# Nanobody recognition of a putative pyridoxamine 5'-phosphate oxidase domain

The target is a pyridoxamine 5'-phosphate oxidase putative domain-containing protein from Sphaerotilaceae.

Target sequence: MPRLPTDWTAHLESGVSHRLGGSHADGQPEICRGLAAQALPDGRVEVLLAANVADRLLDAVRENGRIAYVAAQPGSHRTLHVKGLDAEVFATTPAHGQLFERCRERFIARVEPYGFSRASIMAIWYDLDVHCLTGIRFTPCGAWDQTPGPGAGQAVELLR

Starting nanobody, numbered sequentially: QVQLVETGGGLVQAGGSLRLSCAASGSTSGIEGMGWFRQAPGKEREFVATIVFFLNEAYYADSVKGRFTISRDNGKNMVYLQMHSLKPEDTAIYYCAADIILALRRVRKRDYWGQGTQVTVSS

Modelled complex:
Amino acid sequence: MPRLPTDWTAHLESGVSHRLGGSHADGQPEICRGLAAQALPDGRVEVLLAANVADRLLDAVRENGRIAYVAAQPGSHRTLHVKGLDAEVFATTPAHGQLFERCRERFIARVEPYGFSRASIMAIWYDLDVHCLTGIRFTPCGAWDQTPGPGAGQAVELLR
Amino acid sequence: QVQLVETGGGLVQAGGSLRLSCAASGSTSGIEGMGWFRQAPGKEREFVATIVFFLNEAYYADSVKGRFTISRDNGKNMVYLQMHSLKPEDTAIYYCAADIILALRRVRKRDYWGQGTQVTVSS
């Protein structure tokens, strides 16, 4: 099973922003912010979302299994872009709630130095009902380092 | 608040070309994608093209693939729709739209729309 290199799997939990994109059969794209991510031991990537705002993206995933995922670290702008063709929607577990809490706290810690209070970060990025978490899980089929600079767009070699 | 202003519409003969522009102003930092929709008289508004910023990927309706190209200026506040091989059925009001996903409470439609620019393709 193809999987991300270890430094990129660590990136997913390091306090990054999460963004997802998909598209419908008619070509119309759907975009949504993610809340947390991890790589599983089998190499699949899981991204958690707030179900109450993700419904159109989830519908697109159910249509065709295609997903694009971008994880960017505040401050450094270190950025991973990953694509999947086998994406599926899944129901989260209490362990996913713990993942969300860890990712949230790490993101807050990275953003606070730029002049945001915890209260403002919670209002801007985490104004959601935590009872509404859902997940998208997929096998990476391609990945790119999109960190701004000379190496932007360089393919990340997936491990086998 | 975001304001979107479309320009570049007009009258053109079938087979001709036009380039539409959309300028975004105001609180633009939360925009994650911009695109074009169109509405012909008596028809519902339909998707034409969208560029998703964080993917740097363009998406097109089947009816315009190969004829229209959406692009974004490096300045980040301008989006263009280059239209070639125009047909009378492309006649419509073309609306710029912007998607914002920072606010998790947003309603499930496009957050911002321009006033539209008329494109008329004569035979």

All structures and effects on binding are computed, not measured, and reflect how a structure prediction model judges the interface.

## 1. Position 55

The first mutant changes leucine 55 to proline in the nanobody's CDR2, where the leucine rests against the target's Ala68 and His81. Predicted binding is greatly reduced, and the starting design remains the baseline. No reliable binding mode emerges. Proline probably cannot reach as far across these strand residues, and it also constrains the loop's backbone.

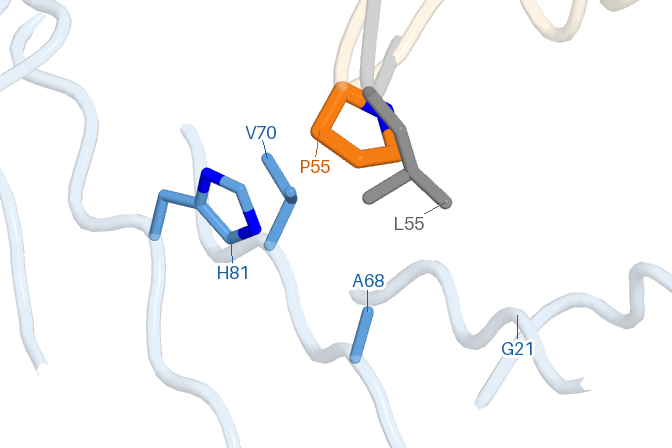
Leucine 55 to proline near Ala68, Val70 and His81, with the old side chain gray, the new one orange and target residues blue, as in all close-ups. Each close-up shows one of several predicted models, with close polar atoms joined by dashes; only those that persist from model to model count as bonds in the text.

## 2. Positions 55, 59 and 104

This mutant combines leucine 55 to alanine, tyrosine 59 to glutamine and leucine 104 to isoleucine. Leu55 covers the target's Ala68 and His81, Tyr59 in CDR2 lies against Ser23 and Pro29, and Leu104 in CDR3 grazes Val53, Asp127 and Leu128.

It scores far below the baseline and cannot be placed with confidence. Lost hydrophobic surface in CDR2 is a plausible cause, though no one mutation can be singled out.

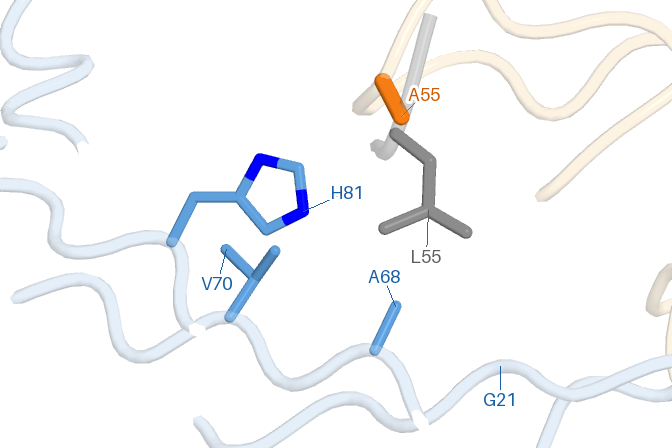
Leucine 55 to alanine, with the target's Ala68, Val70 and His81.

## 3. Position 105

In CDR3, arginine 105 to lysine alters a side chain that leans on the target's Asp127. Predicted binding is essentially unchanged, so the baseline keeps arginine. Lysine only brushes Asp127, but its positive charge may serve about as well beside this acidic loop residue.

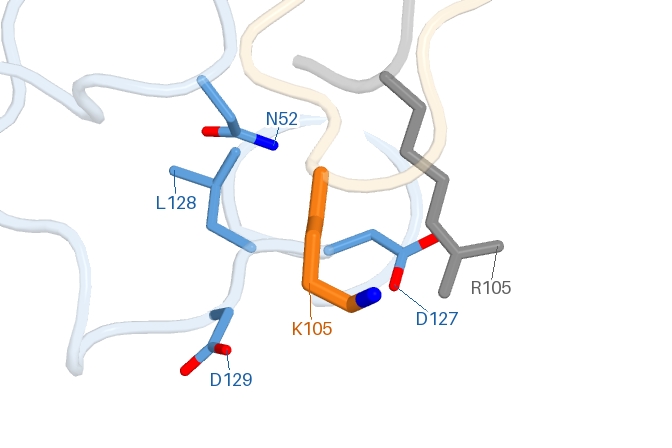
Arginine 105 to lysine, near the target's Asn52, Asp127 and Leu128.

## 4. Position 55

Leucine 55 to arginine replaces the nanobody's contact with the target's Ala68 and His81 with a long, charged side chain. Predicted affinity decreases sharply, and the mutation is dropped. The modelled complex is uncertain. As with proline, the loss of leucine's hydrophobic fit may be responsible, here perhaps compounded by the target's nearby Lys83.

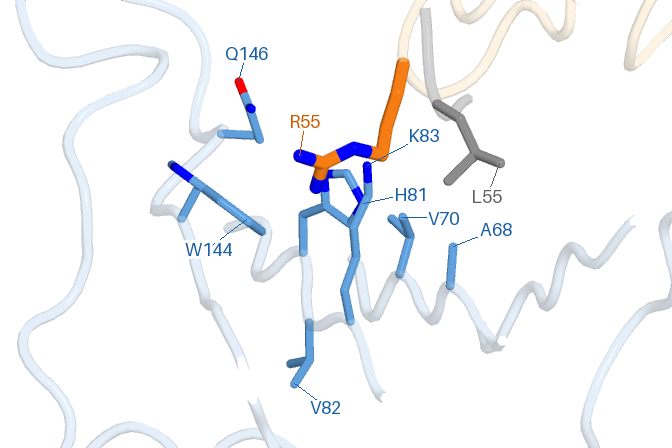
Leucine 55 to arginine, among the target's Ala68, Val70, His81 and Lys83.

## 5. Position 107

Valine 107 to arginine changes a CDR3 residue that has no lasting contact with the target. The mutant outperforms the baseline in silico and takes its place.

Arg107 hydrogen-bonds to the backbone of the target's Ile31, which valine's side chain cannot do. Elsewhere, the nanobody's Leu104 gains contact with Leu35, and its Arg110 is no longer close to the target's like-charged Arg56. The gain probably reflects both the new bond and a resettled loop.

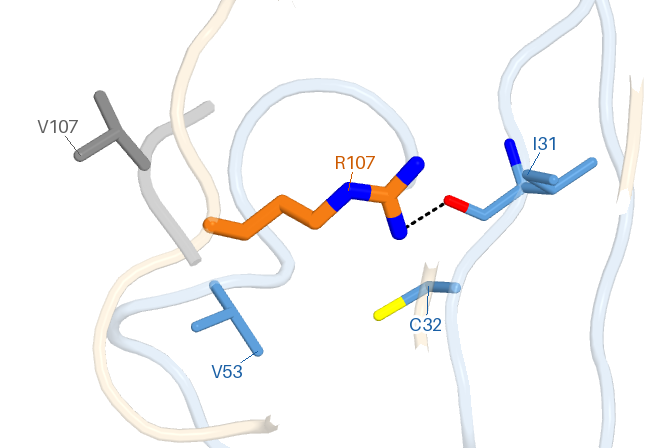
Valine 107 to arginine, beside the target's Ile31, Cys32 and Val53.

## 6. Position 33

The next mutation is glycine 33 to glutamate, at a CDR1 position that does not consistently touch the target. It is expected to reduce affinity severely, and the baseline stands. No dependable pose is found. Since no direct contact is at stake, the cause may be crowding or altered loop shape.

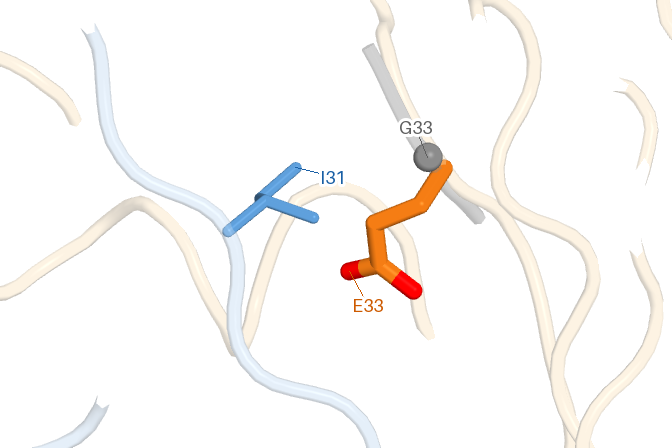
Glycine 33 to glutamate, next to the target's Ile31.

## 7. Position 104

Leucine 104 to tyrosine enlarges a CDR3 residue that now nestles against the target's Arg33, Leu35 and Trp125. The mutant scores about level with the baseline and is not adopted. Tyrosine finds no steady partner, suggesting that these leucine contacts contribute little or are compensated elsewhere.

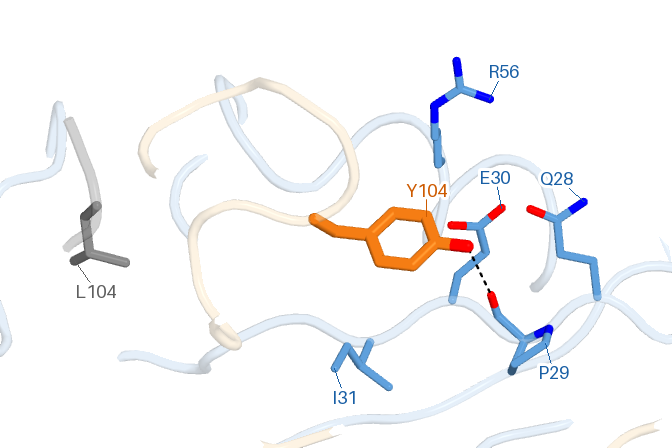
Leucine 104 to tyrosine, with the target's Pro29, Glu30, Ile31 and Arg56.

## 8. Positions 33, 100 and 101

Here glycine 33 to glutamate accompanies two CDR3 mutations, isoleucine 100 to threonine and isoleucine 101 to leucine. Gly33 and Ile100 have no stable target contacts. Ile101 lies against the target's Ile31 and Arg33, and its backbone hydrogen-bonds to Arg33.

Predicted affinity increases, and all three mutations enter the baseline. Leu101 preserves the isoleucine's interactions and also reaches Cys32, Glu33 meets Ile31, and Thr100 stays uninvolved. The nanobody's Leu104 leaves Leu35, and Arg105 loses its contact and salt bridge with Asp127.

Closer coverage of the target's Ile31 strand may outweigh those losses. Because Glu33 alone scores so poorly, its effect evidently depends on the accompanying mutations.

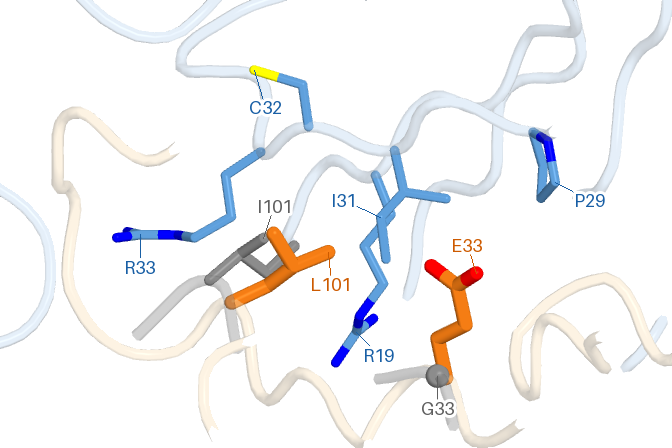
Isoleucine 101 to leucine and glycine 33 to glutamate, around the target's Ile31, Cys32 and Arg33.

## 9. Positions 106 and 110

This mutant pairs arginine 106 to glutamine with arginine 110 to tyrosine, both in CDR3. Arg106 contacts the target's Asn52, while Arg110 skims Gln28 and Pro29. Predicted binding is improved, and the pair is carried forward.

The contacts do not explain why. Gln106 merely grazes Val53, Tyr110 remains marginal, and the nanobody's Thr50 loses touch with Pro29. Less positive charge may suit a target surface bearing Arg33 and Arg56.

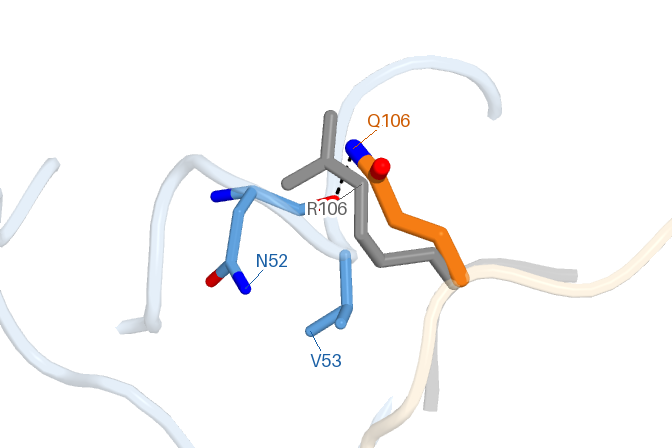
Arginine 106 to glutamine, beside the target's Asn52 and Val53.

## 10. Positions 32, 104 and 110

Glutamate 32 to aspartate, leucine 104 to isoleucine and tyrosine 110 to glycine are made together. Glu32 in CDR1 forms a salt bridge with the target's Arg19, Leu104 now sits against Val53 and Leu128, and Tyr110 lightly touches Gln28 and Pro29.

The mutant underperforms badly in silico and is discarded, with no trustworthy pose. The shorter aspartate may struggle to reach Arg19, but the altered branching at 104 or added flexibility at 110 could also be responsible.

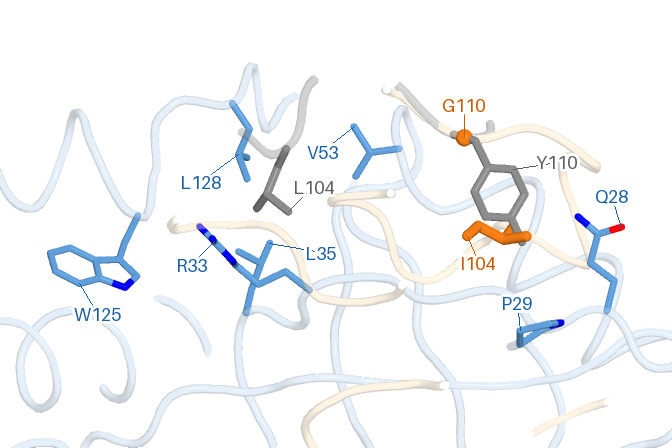
Leucine 104 to isoleucine and tyrosine 110 to glycine, with the target's Gln28, Pro29, Val53 and Leu128.

## 11. Position 59

Tyrosine 59 to tryptophan expands the CDR2 ring that lies over the target's Ser23 and Pro29. Predicted affinity decreases, so tyrosine stays. Tryptophan retains both partners and adds Gly27, so lost contact is not the explanation. The larger ring may simply fit less comfortably.

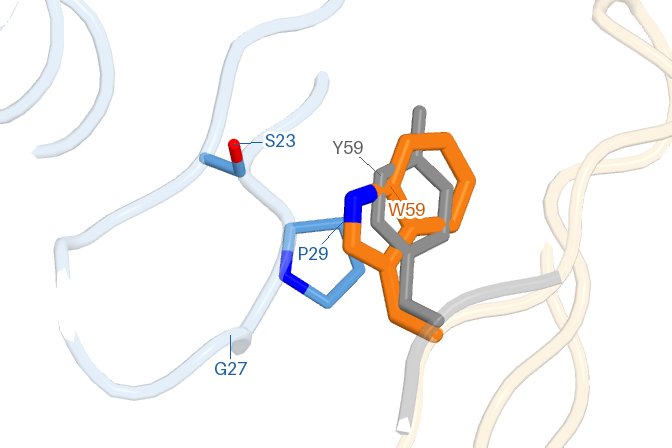
Tyrosine 59 to tryptophan, against the target's Ser23, Gly27 and Pro29.

## 12. Positions 54, 59 and 107

The mutations are phenylalanine 54 to lysine, tyrosine 59 to phenylalanine and arginine 107 to tyrosine. Phe54 in CDR2 nests among the target's Arg19, Leu20, Ile31 and Val70. Tyr59 covers Ser23 and Pro29, and the backbone of Arg107 now hydrogen-bonds to Arg56.

Predicted binding is drastically reduced, leaving the baseline in place. No convincing complex forms. A positive charge in a largely hydrophobic site beside Arg19 is a likely liability, although its effect is not isolated.

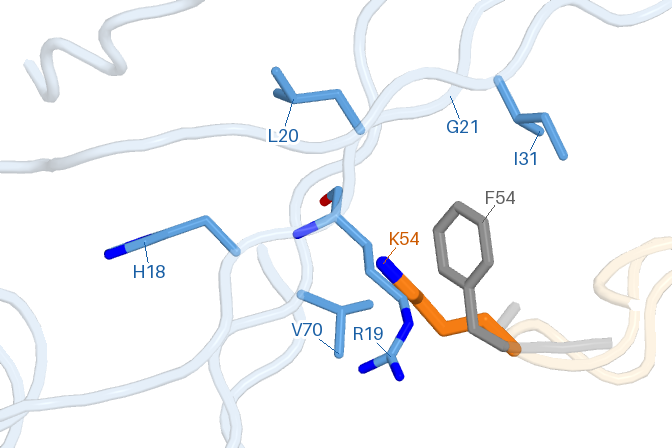
Phenylalanine 54 to lysine, among the target's Arg19, Leu20, Ile31 and Val70.

## 13. Positions 55, 101 and 108

This mutant carries leucine 55 to glutamate, leucine 101 to tryptophan and arginine 108 to glutamate. Leu55 meets the target's Ala68 and His81. Leu101 fits against Arg19, Ile31 and Cys32, with a backbone hydrogen bond to Arg33, and Arg108 in CDR3 just reaches Arg56.

The combination is expected to reduce affinity greatly and is set aside. Its placement is unresolved. Charge at 55 and bulk at 101 could each disrupt a close hydrophobic fit.

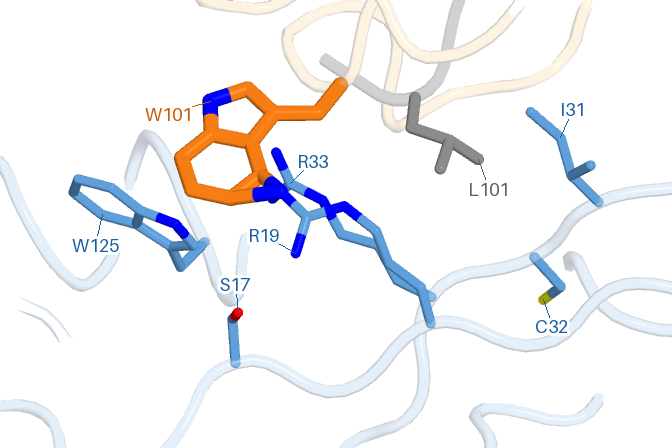
Leucine 101 to tryptophan, near the target's Arg19, Ile31, Cys32 and Arg33.

## 14. Position 104

Leucine 104 to phenylalanine puts a ring where the nanobody touches the target's Val53 and Leu128. Predicted affinity holds roughly steady, and leucine is retained. Phenylalanine lies against Asp127 instead. Together with the tyrosine mutant, this suggests that the position can accommodate large side chains without depending on particular partners.

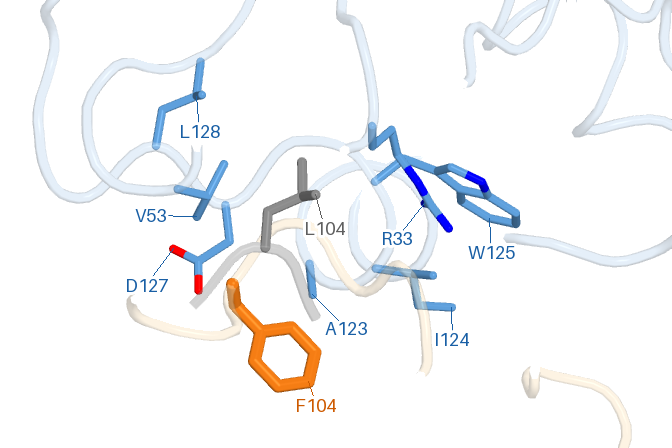
Leucine 104 to phenylalanine, with the target's Val53, Trp125, Asp127 and Leu128.

## 15. Positions 54, 55 and 107

Phenylalanine 54 to leucine and leucine 55 to aspartate are combined with arginine 107 to lysine. In the baseline, Phe54 contacts the target's Arg19, Leu20, Ile31 and Val70, Leu55 contacts Ala68 and His81, and the Arg107 backbone bonds to Arg56.

The mutant scores far below the baseline and is not kept. The nanobody adopts a different pose: Leu54 meets Phe116 and Trp125, Asp55 hydrogen-bonds to His77 and touches Tyr114, and Lys107 lies against Trp144 with a backbone bond to Gln146. The shift suggests that the altered side chains no longer anchor the original site.

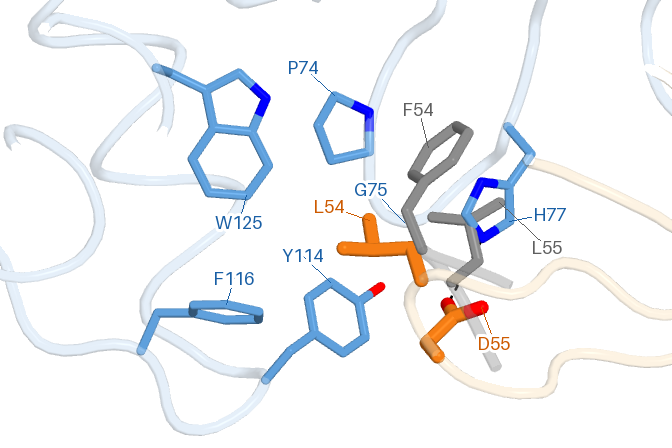
Phenylalanine 54 to leucine and leucine 55 to aspartate, with the target's His77, Tyr114, Phe116 and Trp125.

## 16. Positions 54 and 104

Phenylalanine 54 to tyrosine adds a hydroxyl to the ring amid the target's Arg19, Leu20, Ile31 and Val70. Alongside it, leucine 104 to glycine removes the side chain touching Val53 and Leu128. Predicted affinity falls steeply, and neither mutation is adopted.

Tyr54 keeps the ring's neighbors and hydrogen-bonds to the Leu20 backbone, while Gly104 has no steady contact. The nanobody's Asp99 gains contact with Ile31, and Leu101 loses Arg19. The new bond apparently cannot offset the cost of burying a hydroxyl, losing Leu104, or both.

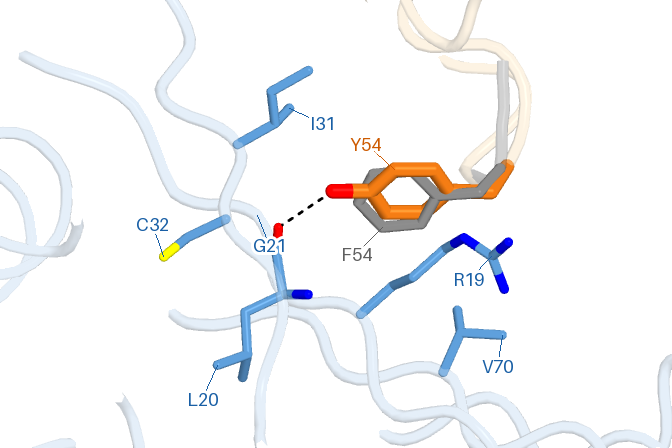
Phenylalanine 54 to tyrosine, among the target's Arg19, Leu20, Ile31 and Val70.

## 17. Position 54

Phenylalanine 54 to tyrosine is now made alone, in the same site bounded by the target's Arg19, Leu20, Ile31 and Val70. It underperforms the baseline by a wide margin in silico, and phenylalanine remains. This time no pose is well supported. The hydroxyl is enough to cause a large predicted loss, probably because the site is too tight or too nonpolar for it.

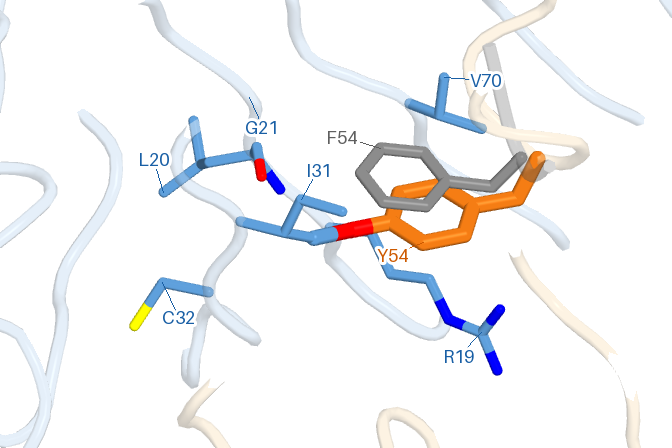
Phenylalanine 54 to tyrosine, with the target's Leu20, Gly21, Ile31 and Val70.

## 18. Position 102

Leucine 102 to glycine removes a CDR3 side chain that only glances off the target's Arg33 and Ile124. The mutation is expected to enhance affinity and joins the baseline.

The backbone of Gly102 hydrogen-bonds to Arg33. The nanobody's Leu104 gains contact with Trp125 and Tyr126, and Arg105 returns to Asp127. Glycine's small size and flexibility probably let the loop settle closer to the target.

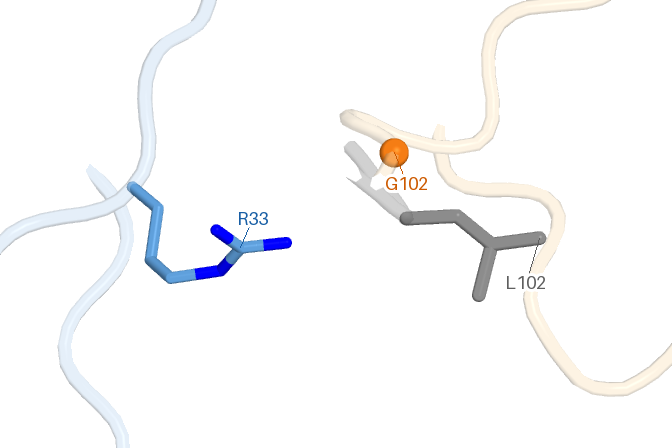
Leucine 102 to glycine, beside the target's Arg33.

## What the predictions favor

The best design is this last baseline, which scores far above the start and has a confidently modelled interface. It carries the new residues Glu33, Thr100, Leu101, Gly102, Gln106, Arg107 and Tyr110.

Final sequence: QVQLVETGGGLVQAGGSLRLSCAASGSTSGIEEMGWFRQAPGKEREFVATIVFFLNEAYYADSVKGRFTISRDNGKNMVYLQMHSLKPEDTAIYYCAADTLGALRQRRKYDYWGQGTQVTVSS

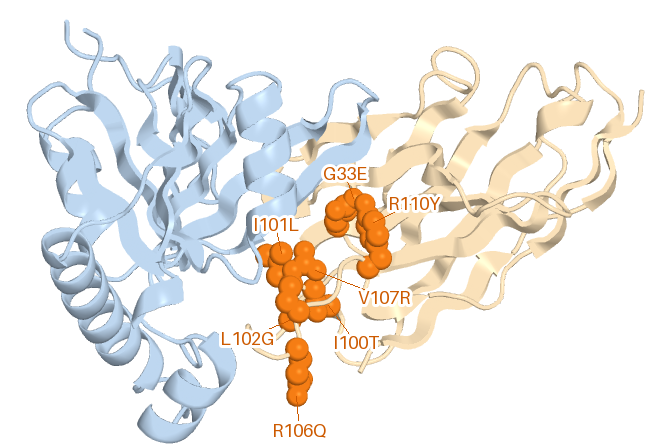
The whole final complex, with the target pale blue, the nanobody pale orange and side chains that differ from the start as orange spheres.

The predictions favor a hydrophobic CDR2 anchor on the target's strands: Phe54 among Arg19, Leu20, Ile31 and Val70, and Leu55 over Ala68 and His81. Tyr59, Val52 and framework Phe47 gather around the target's Pro29. Salt bridges flank this core, from the nanobody's Glu32 to Arg19 and Glu57 to Lys83, though neither is tested alone.

In CDR3, they favor leucine at 101 against the target's Ile31 and Cys32, glycine at 102 for a backbone bond to Arg33, and arginine at 107 to reach the Ile31 backbone. Lys109 also pairs with the target's Glu30. There is more latitude at 104, where leucine and aromatic rings score alike, and at 105, where arginine or lysine can face Asp127.

The changes to avoid are a hydroxyl at 54, proline or arginine at 55, tryptophan at 59, and glutamate at 33 without its accompanying CDR3 mutations. Every mutant that replaces Phe54 or Leu55 has much weaker predicted binding, so the predictions favor preserving that pair while refining CDR3.